The target is the flagella basal body P-ring formation protein FlgA.

Target sequence: MHTKTTFSRRLTRLLTGPLATLCLLMPGVRTVANAFTLPEQLIGVTQGFLEFTVEDYLSTTQTAGRYEIQVNPLDPRLRMPLCSQQLDASLESPAQPLGRVTVRIRCNGAAPWTVFVPATVRLFRDVVVVTRPLKRDNTVGEGDVALRERDVGTLGQGFLTELDQAVGMKMLRPTVIDQVLTPQHLEQAEVVRKGDQVVIIARSGSLSVRMPGEALSKGGLSEQIRVRNLNSKRVVKARVTGPGQVEVSM

Starting binder: GRRIERVRVEDDDGTVDFILEYSDDYNTVAFVDPNGRRVVFFLPFSKMSEDARIIIEDFIEDYYRRYFR

In silico complex, binder last:
Amino acid sequence: MHTKTTFSRRLTRLLTGPLATLCLLMPGVRTVANAFTLPEQLIGVTQGFLEFTVEDYLSTTQTAGRYEIQVNPLDPRLRMPLCSQQLDASLESPAQPLGRVTVRIRCNGAAPWTVFVPATVRLFRDVVVVTRPLKRDNTVGEGDVALRERDVGTLGQGFLTELDQAVGMKMLRPTVIDQVLTPQHLEQAEVVRKGDQVVIIARSGSLSVRMPGEALSKGGLSEQIRVRNLNSKRVVKARVTGPGQVEVSM
Amino acid sequence: GRRIERVRVEDDDGTVDFILEYSDDYNTVAFVDPNGRRVVFFLPFSKMSEDARIIIEDFIEDYYRRYFR
């Protein structure tokens, strides 16, 4: 009648099962194939480790997108001793498994060794691109932009993820077809002016707490500005969410 | 923490009455719809931004001044 559920150990159980089964399937075909651990084996272990590690990272951080992994070729002359134990893989650098990464492969057998295997992990997300040439002072129309998948790691000048961040804005610089639209391409619209009366909102779920305030600076949509609570005179930083409306971050 | 007794609140637009419930240490702050539809902040102040704490504190103190002078 009473059942306890333990979730913290499921990953460990999954990792041990498949490896044991594979070893049992081929007793009659085993031959001494190699005297060494070869580059292809190291690459395969690295690929598998990164697939698991990246999936776990994206899931725990709730990051949207599609990833690709490319393990760098190793020197084909590389010969490491055979390992009497399972090879151990871990992320050497960076702390997050994205971009240019290094995987540490270690044998903890009788003759221990370590190899570092470089790889690249790309993350692709939908971003706003221009579908027609736009010139300075053009107003962005709905037909002028689209969402396209791009490796966001290469977008050093930023990007936009929703079309409504661009539609209706004015172009500050010209763009060509398929160019990624950045915040620097767009004129920020002033939505709140210094001295405006605003409603300061603190929101959690469907509940909102509202206080009257005064904008202490101008700001465009989604821009963080300082506002003074008219009742207490205390100042907070809040994001412009519309005309006469600002919202504090929870 | 201790649960504080319910305090009835009307917002500035007058459309919805809320009951404000909170612990003495603000580890829980809850707004409750008096009509039985529960709307609740479950965030302790220790997990809120400073700006959010300021606005929520000001709201609670403004309610206190209006109803418990």

All structures and effects on binding described here were computed with a model, not measured.

The first trial made two replacements in the binder's helix, Ala52Glu and Asp58Thr, and predicted affinity was lower. Ala52 had rested against the target's Met250, while Asp58 had hydrogen-bonded to Asn229 and Ser232 and formed a salt bridge with Arg234. Glutamate brings charge to a greasy contact, and threonine cannot form a salt bridge. Either could have hurt, but the model could not place the variant reliably.

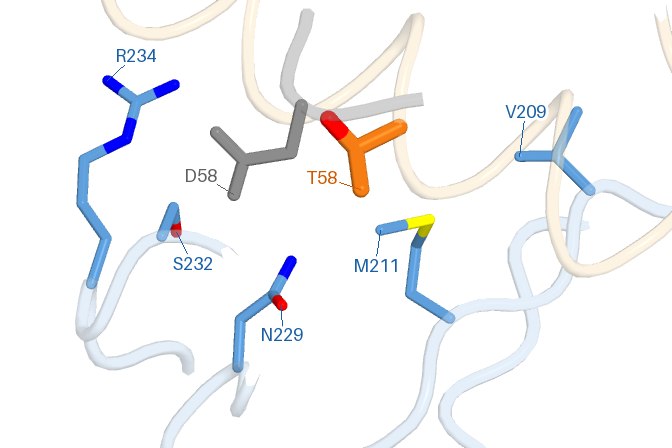
Asp58Thr laid onto the earlier pose near Asn229, Ser232 and Arg234, with the old side chain gray, the new one orange and target residues blue. These views use one predicted model apiece and draw its polar contacts as dashes; the text goes by what most predictions agree on, which may be fewer bonds.

Trial 2 swapped acids along the same helix with Glu57Asp, Asp58Glu and Asp62Glu. By the model, this variant was less likely to bind. Glu57 and Asp58 had both paired with the target's Arg234, whereas Asp62 only grazed Met211 and Asn231. The pose became uncertain although every charge was preserved, which suggests that side-chain length matters here.

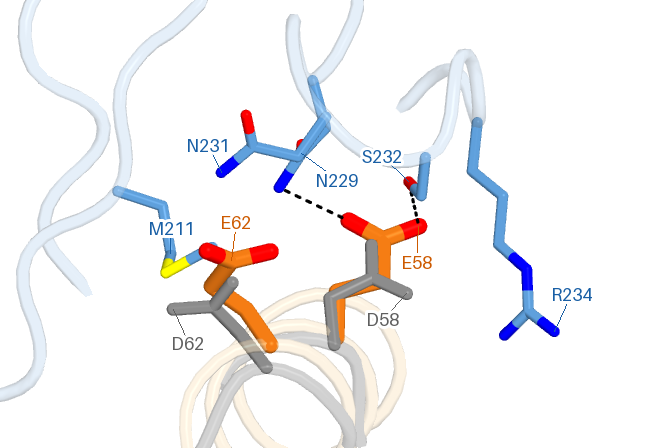
Asp58Glu and Asp62Glu near the target's Asn229, Asn231, Ser232 and Arg234.

Next came Asp51Tyr, Ile55Trp and Ile56Met, together predicted to be damaging. The binder's Asp51 had hydrogen-bonded to the backbone of the target's Lys237, Ile55 had nestled against Ile200, Val236 and Val248, and Ile56 had made little contact. Two large rings may have crowded this face of the helix, though no dependable pose emerged to confirm it.

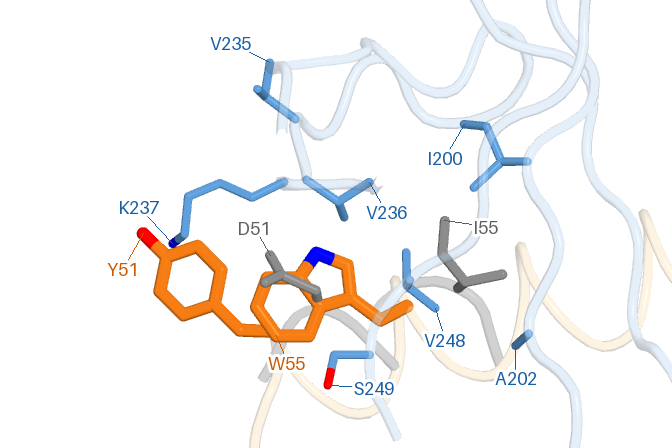
Ile55Trp and Asp51Tyr laid onto the earlier pose near the target's Ile200, Val236, Lys237 and Val248.

With Asp12Val and Asp58His in trial 4, predicted affinity fell and the binder's placement was unresolved. Asp12, in a loop, had no lasting contact with the target. That makes position 58 the likelier cause, since histidine lacks the negative charge that complemented the target's Arg234.

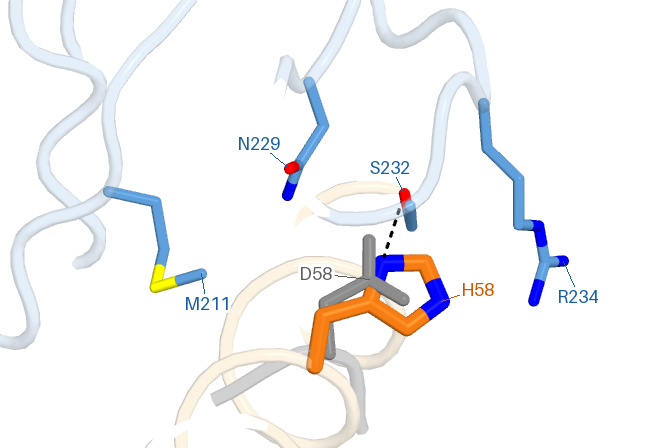
Asp58His near the target's Asn229, Ser232 and Arg234.

Trial 5 combined Asp51Glu, Ile55Leu and Phe59Trp, and the model judged it less likely to bind than the start, still the best design so far. Each replacement kept its chemical class but changed shape: a longer acid by the target's Lys237, different branching against Ile200 and Val236, and a larger ring where Phe59 had met Val209 and Met211. The helix may need a close fit, but without a trustworthy pose the cause stayed open.

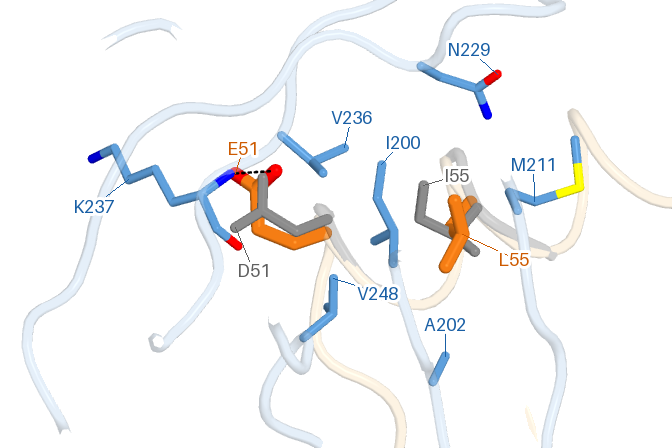
Ile55Leu and Asp51Glu near the target's Ile200, Val236, Lys237 and Val248.

In trial 6, Phe18Met and Phe41Glu in the binder's sheet joined Ile54Val in the helix. Predicted affinity was much higher. Both phenylalanines had leaned on the target's Leu207; now Met18 hardly reached it, and Glu41 hydrogen-bonded through its own backbone to Ser204. Val54 kept the old contacts with Arg234 and Val236.

The binder also shifted, bringing its Val9 onto the target's Leu207 and its Phe42 onto Ala202 and Ser204. Removing two bulky rings may have let the sheet settle differently, although no replacement was tested alone. All three were carried forward.

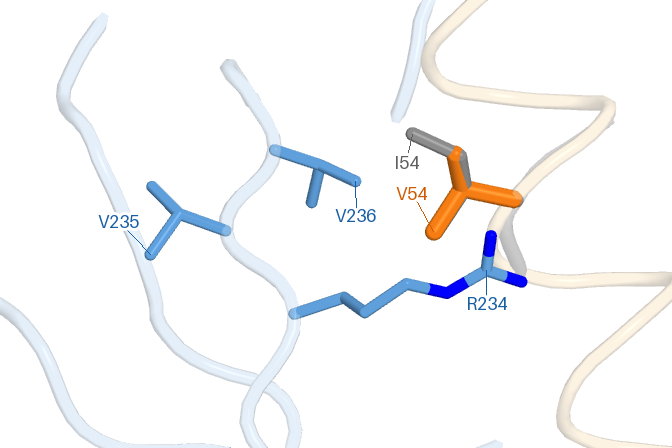
Ile54Val beside the target's Arg234, Val235 and Val236.

Trial 7 added Arg6Glu, Ala52Asn and Asp62Glu to this design, a set predicted to be severely damaging. Arg6 had no regular partner on the target, but Ala52 lay against Met250 and Asp62 now hydrogen-bonded to Asn231. A larger, polar residue might fit poorly against the methionine, and a longer acid might miss its partner. The variant's pose was too uncertain to tell.

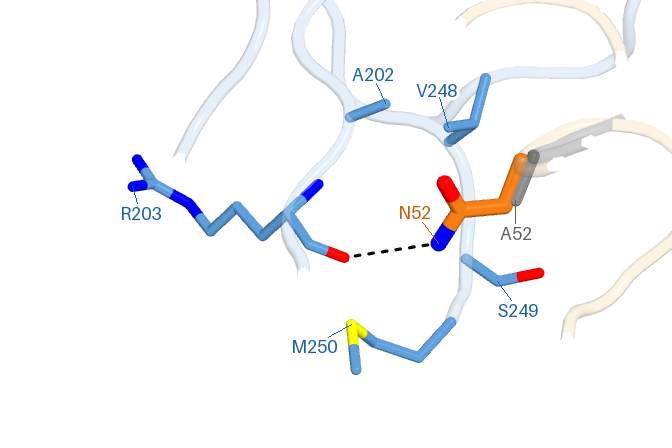
Ala52Asn near the target's Ala202, Val248 and Met250.

Two loop replacements, Arg38Thr and Phe42Thr, made the binder far less likely to bind in the model in trial 8. Arg38 had hydrogen-bonded to the target's Ser206, and Phe42 had spanned Ala202, Ser204, Val209 and Met250. Neither threonine kept a steady contact, presumably for lack of reach. The binder's Glu10 also lost its backbone pairing with the target's Ser208, so the disruption extended beyond the loops.

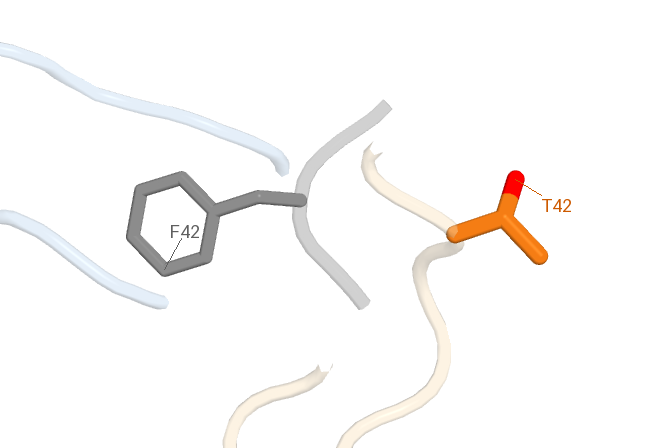
Phe42Thr with the old binder laid onto the new pose, where no target residue is close enough to be drawn.

Trial 9 introduced Glu10Gly, Ala52Asn and Val54Ile, and predicted affinity dropped sharply. Glu10 had paired with the target's Ser208 and rested its side chain on Arg210, while Val54 had touched Arg234 and Val236. No reliable pose showed what became of these contacts. Suspicion fell on asparagine beside the target's Met250, because trial 7 had shared that replacement.

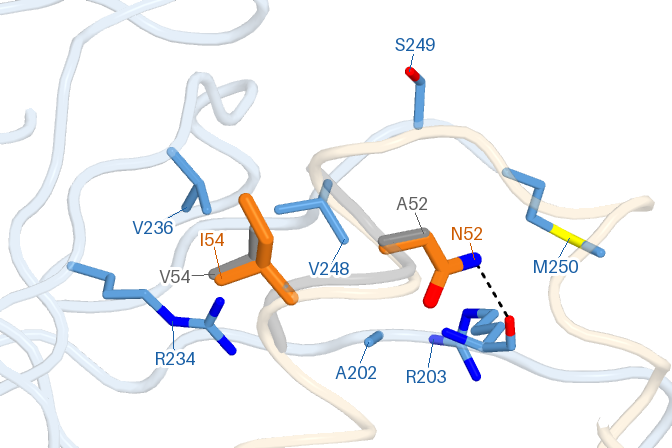
Ala52Asn and Val54Ile near the target's Arg234, Val236 and Met250.

A single replacement in the binder's second strand, Asp11Leu, was predicted to be advantageous in trial 10. Aspartate had only brushed the target's Ser206 and Leu207, whereas leucine packed against Leu207. Giving that hydrophobic side chain a hydrophobic neighbor probably explains the gain. Nearby, the binder's Glu41 moved against Leu207 as Val40 left it. This became the best design so far.

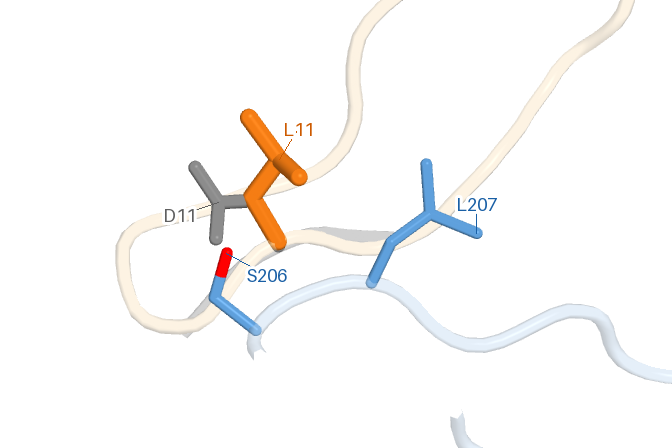
Asp11Leu beside the target's Ser206 and Leu207.

Asp12Leu and Phe31His followed in trial 11 and left predicted affinity much lower. The binder's Asp12 had by now been pairing backbone to backbone with the target's Ser206, and Phe31, in the sheet, had covered Leu207 and Val209. Leu12 merely skimmed Arg210, His31 hydrogen-bonded to Ser206, and Glu10 lost its pairing with Ser208. The new polar contacts apparently could not make up for the lost packing and strand alignment.

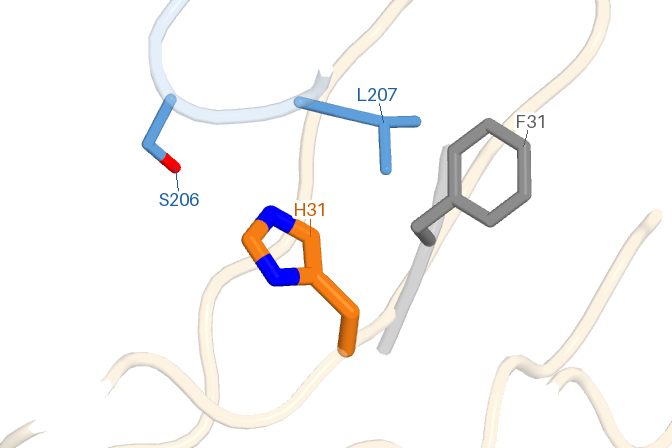
Phe31His near the target's Ser206 and Leu207, with the old binder laid onto the new pose.

Trial 12 tested Leu11Ser alone, and the model rated the result less likely to bind. Like the original aspartate, serine scarcely touched the target's Ser206 and Leu207. The binder's Val40 returned to Leu207, but that did not compensate. With both a charged and a neutral polar residue ranking below leucine, hydrophobic bulk seemed to be what position 11 needed, and Leu11 stayed.

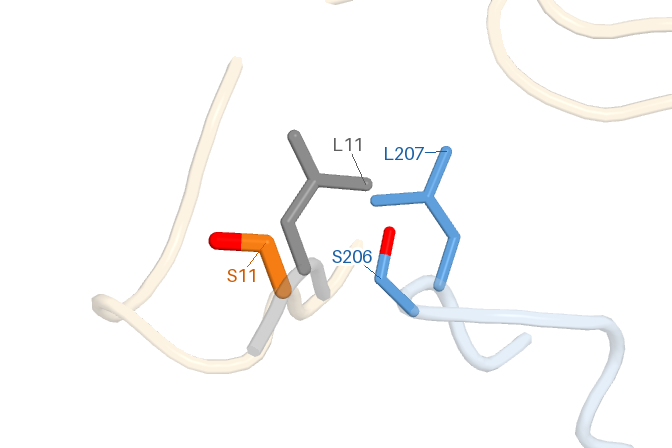
Leu11Ser beside the target's Ser206 and Leu207.

For trial 13 the replacements were Glu10Gly and Val54Ile, and predicted affinity rose. Gly10 gave up the side-chain contact with the target's Arg210 but kept the backbone bond to Ser208, while Ile54 made the same contacts as valine. The binder's Leu11, Val40 and Phe42 gained packing around the target's Ser204, Ser206 and Leu207, and Glu41 loosened from Ser204. These mixed changes do not clearly explain the gain.

Both replacements were kept. They had also appeared in trial 9, which points further toward Ala52Asn as the problem there, although that variant also lacked Leu11.

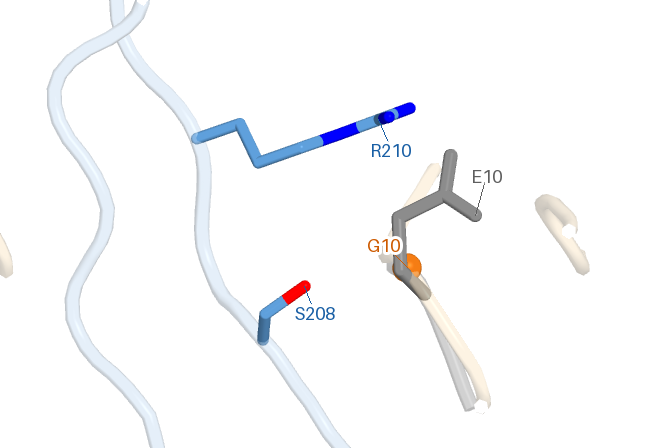
Glu10Gly beside the target's Ser208 and Arg210.

Trial 14 paired Glu41Arg with Phe42Pro, a combination predicted to be highly damaging. Glu41 had been only lightly in touch with the target, but Phe42 had lain across its Ser204, Leu207, Val209 and Met250. Neither new residue held a contact, and the binder's Gly10 came away from Ser208. Proline removes the aromatic ring and constrains the backbone, so, as in trial 8, losing Phe42 was a plausible cause.

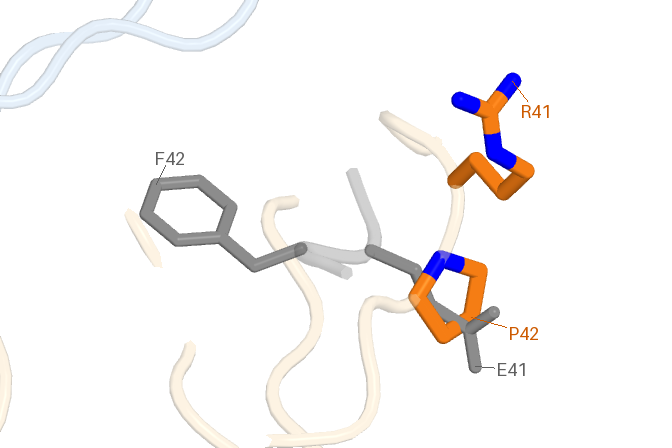
Phe42Pro and Glu41Arg with the old binder laid onto the new pose, where no target residue is close enough to be drawn.

Glu5Ser, Ala52Asn and Phe59Ala made up trial 15, and by the model binding became far less likely. Glu5 had no stable target contact to lose. Alanine at 59, however, removed the ring that had packed against the target's Val209 and Met211, and asparagine again displaced the small side chain facing Met250. Either might explain why the model found no convincing pose.

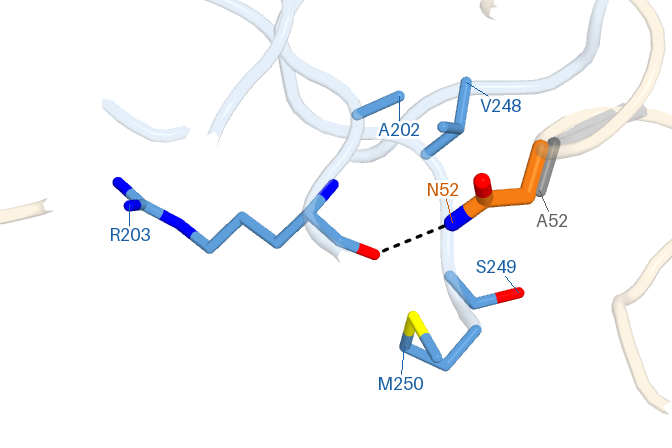
Ala52Asn near the target's Ala202, Val248 and Met250.

The best design overall came from trial 13, with a confidently modelled interface and much higher predicted affinity than the start. It carried Glu10Gly, Asp11Leu, Phe18Met and Phe41Glu, with position 54 back at its original isoleucine.

Final binder: GRRIERVRVGLDDGTVDMILEYSDDYNTVAFVDPNGRRVVEFLPFSKMSEDARIIIEDFIEDYYRRYFR

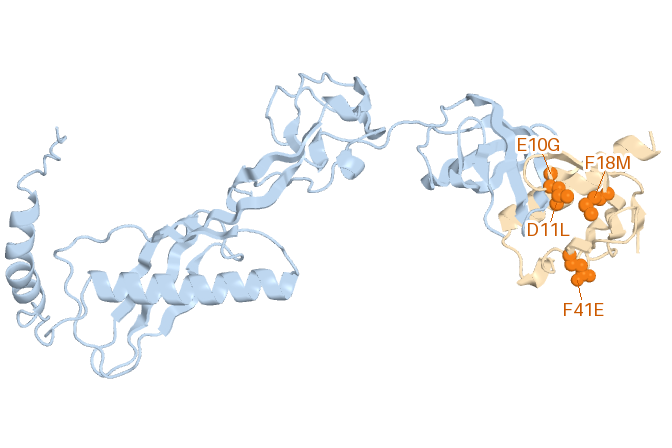
The final complex, with the target pale blue, the binder pale orange and side chains that differ from the start as orange spheres.

Against FlgA, the predictions favor a binder that pairs a strand with the target's Ser206 and Ser208, through the backbone of binder positions 12 and 10, and surrounds the target's Leu207 with hydrophobic side chains. Leucine at 11 had the clearest support, being preferred to both aspartate and serine. Val9, Met18, Phe31, Val40 and Phe42 completed that cluster, with Arg38 hydrogen-bonding to the target's Ser206. More bulk was not always favored, since the largest gain accompanied the loss of Phe18 and Phe41.

On the helix, the predictions favor keeping the original fit: a small Ala52 against the target's Met250, isoleucine or valine at 54 against Val236, Ile55 against Ile200 and Val236, and Phe59 against Val209 and Met211. Acids served the polar sites, with Asp51 at the target's Lys237, Glu57 at Arg234, and Asp58 among Asn229, Ser232 and Arg234. The changes to avoid are larger polar residues at 52, replacing Asp58, reshaping Ile55 or Phe59, and giving up Phe31 or Phe42, though each of these was tested only alongside other replacements.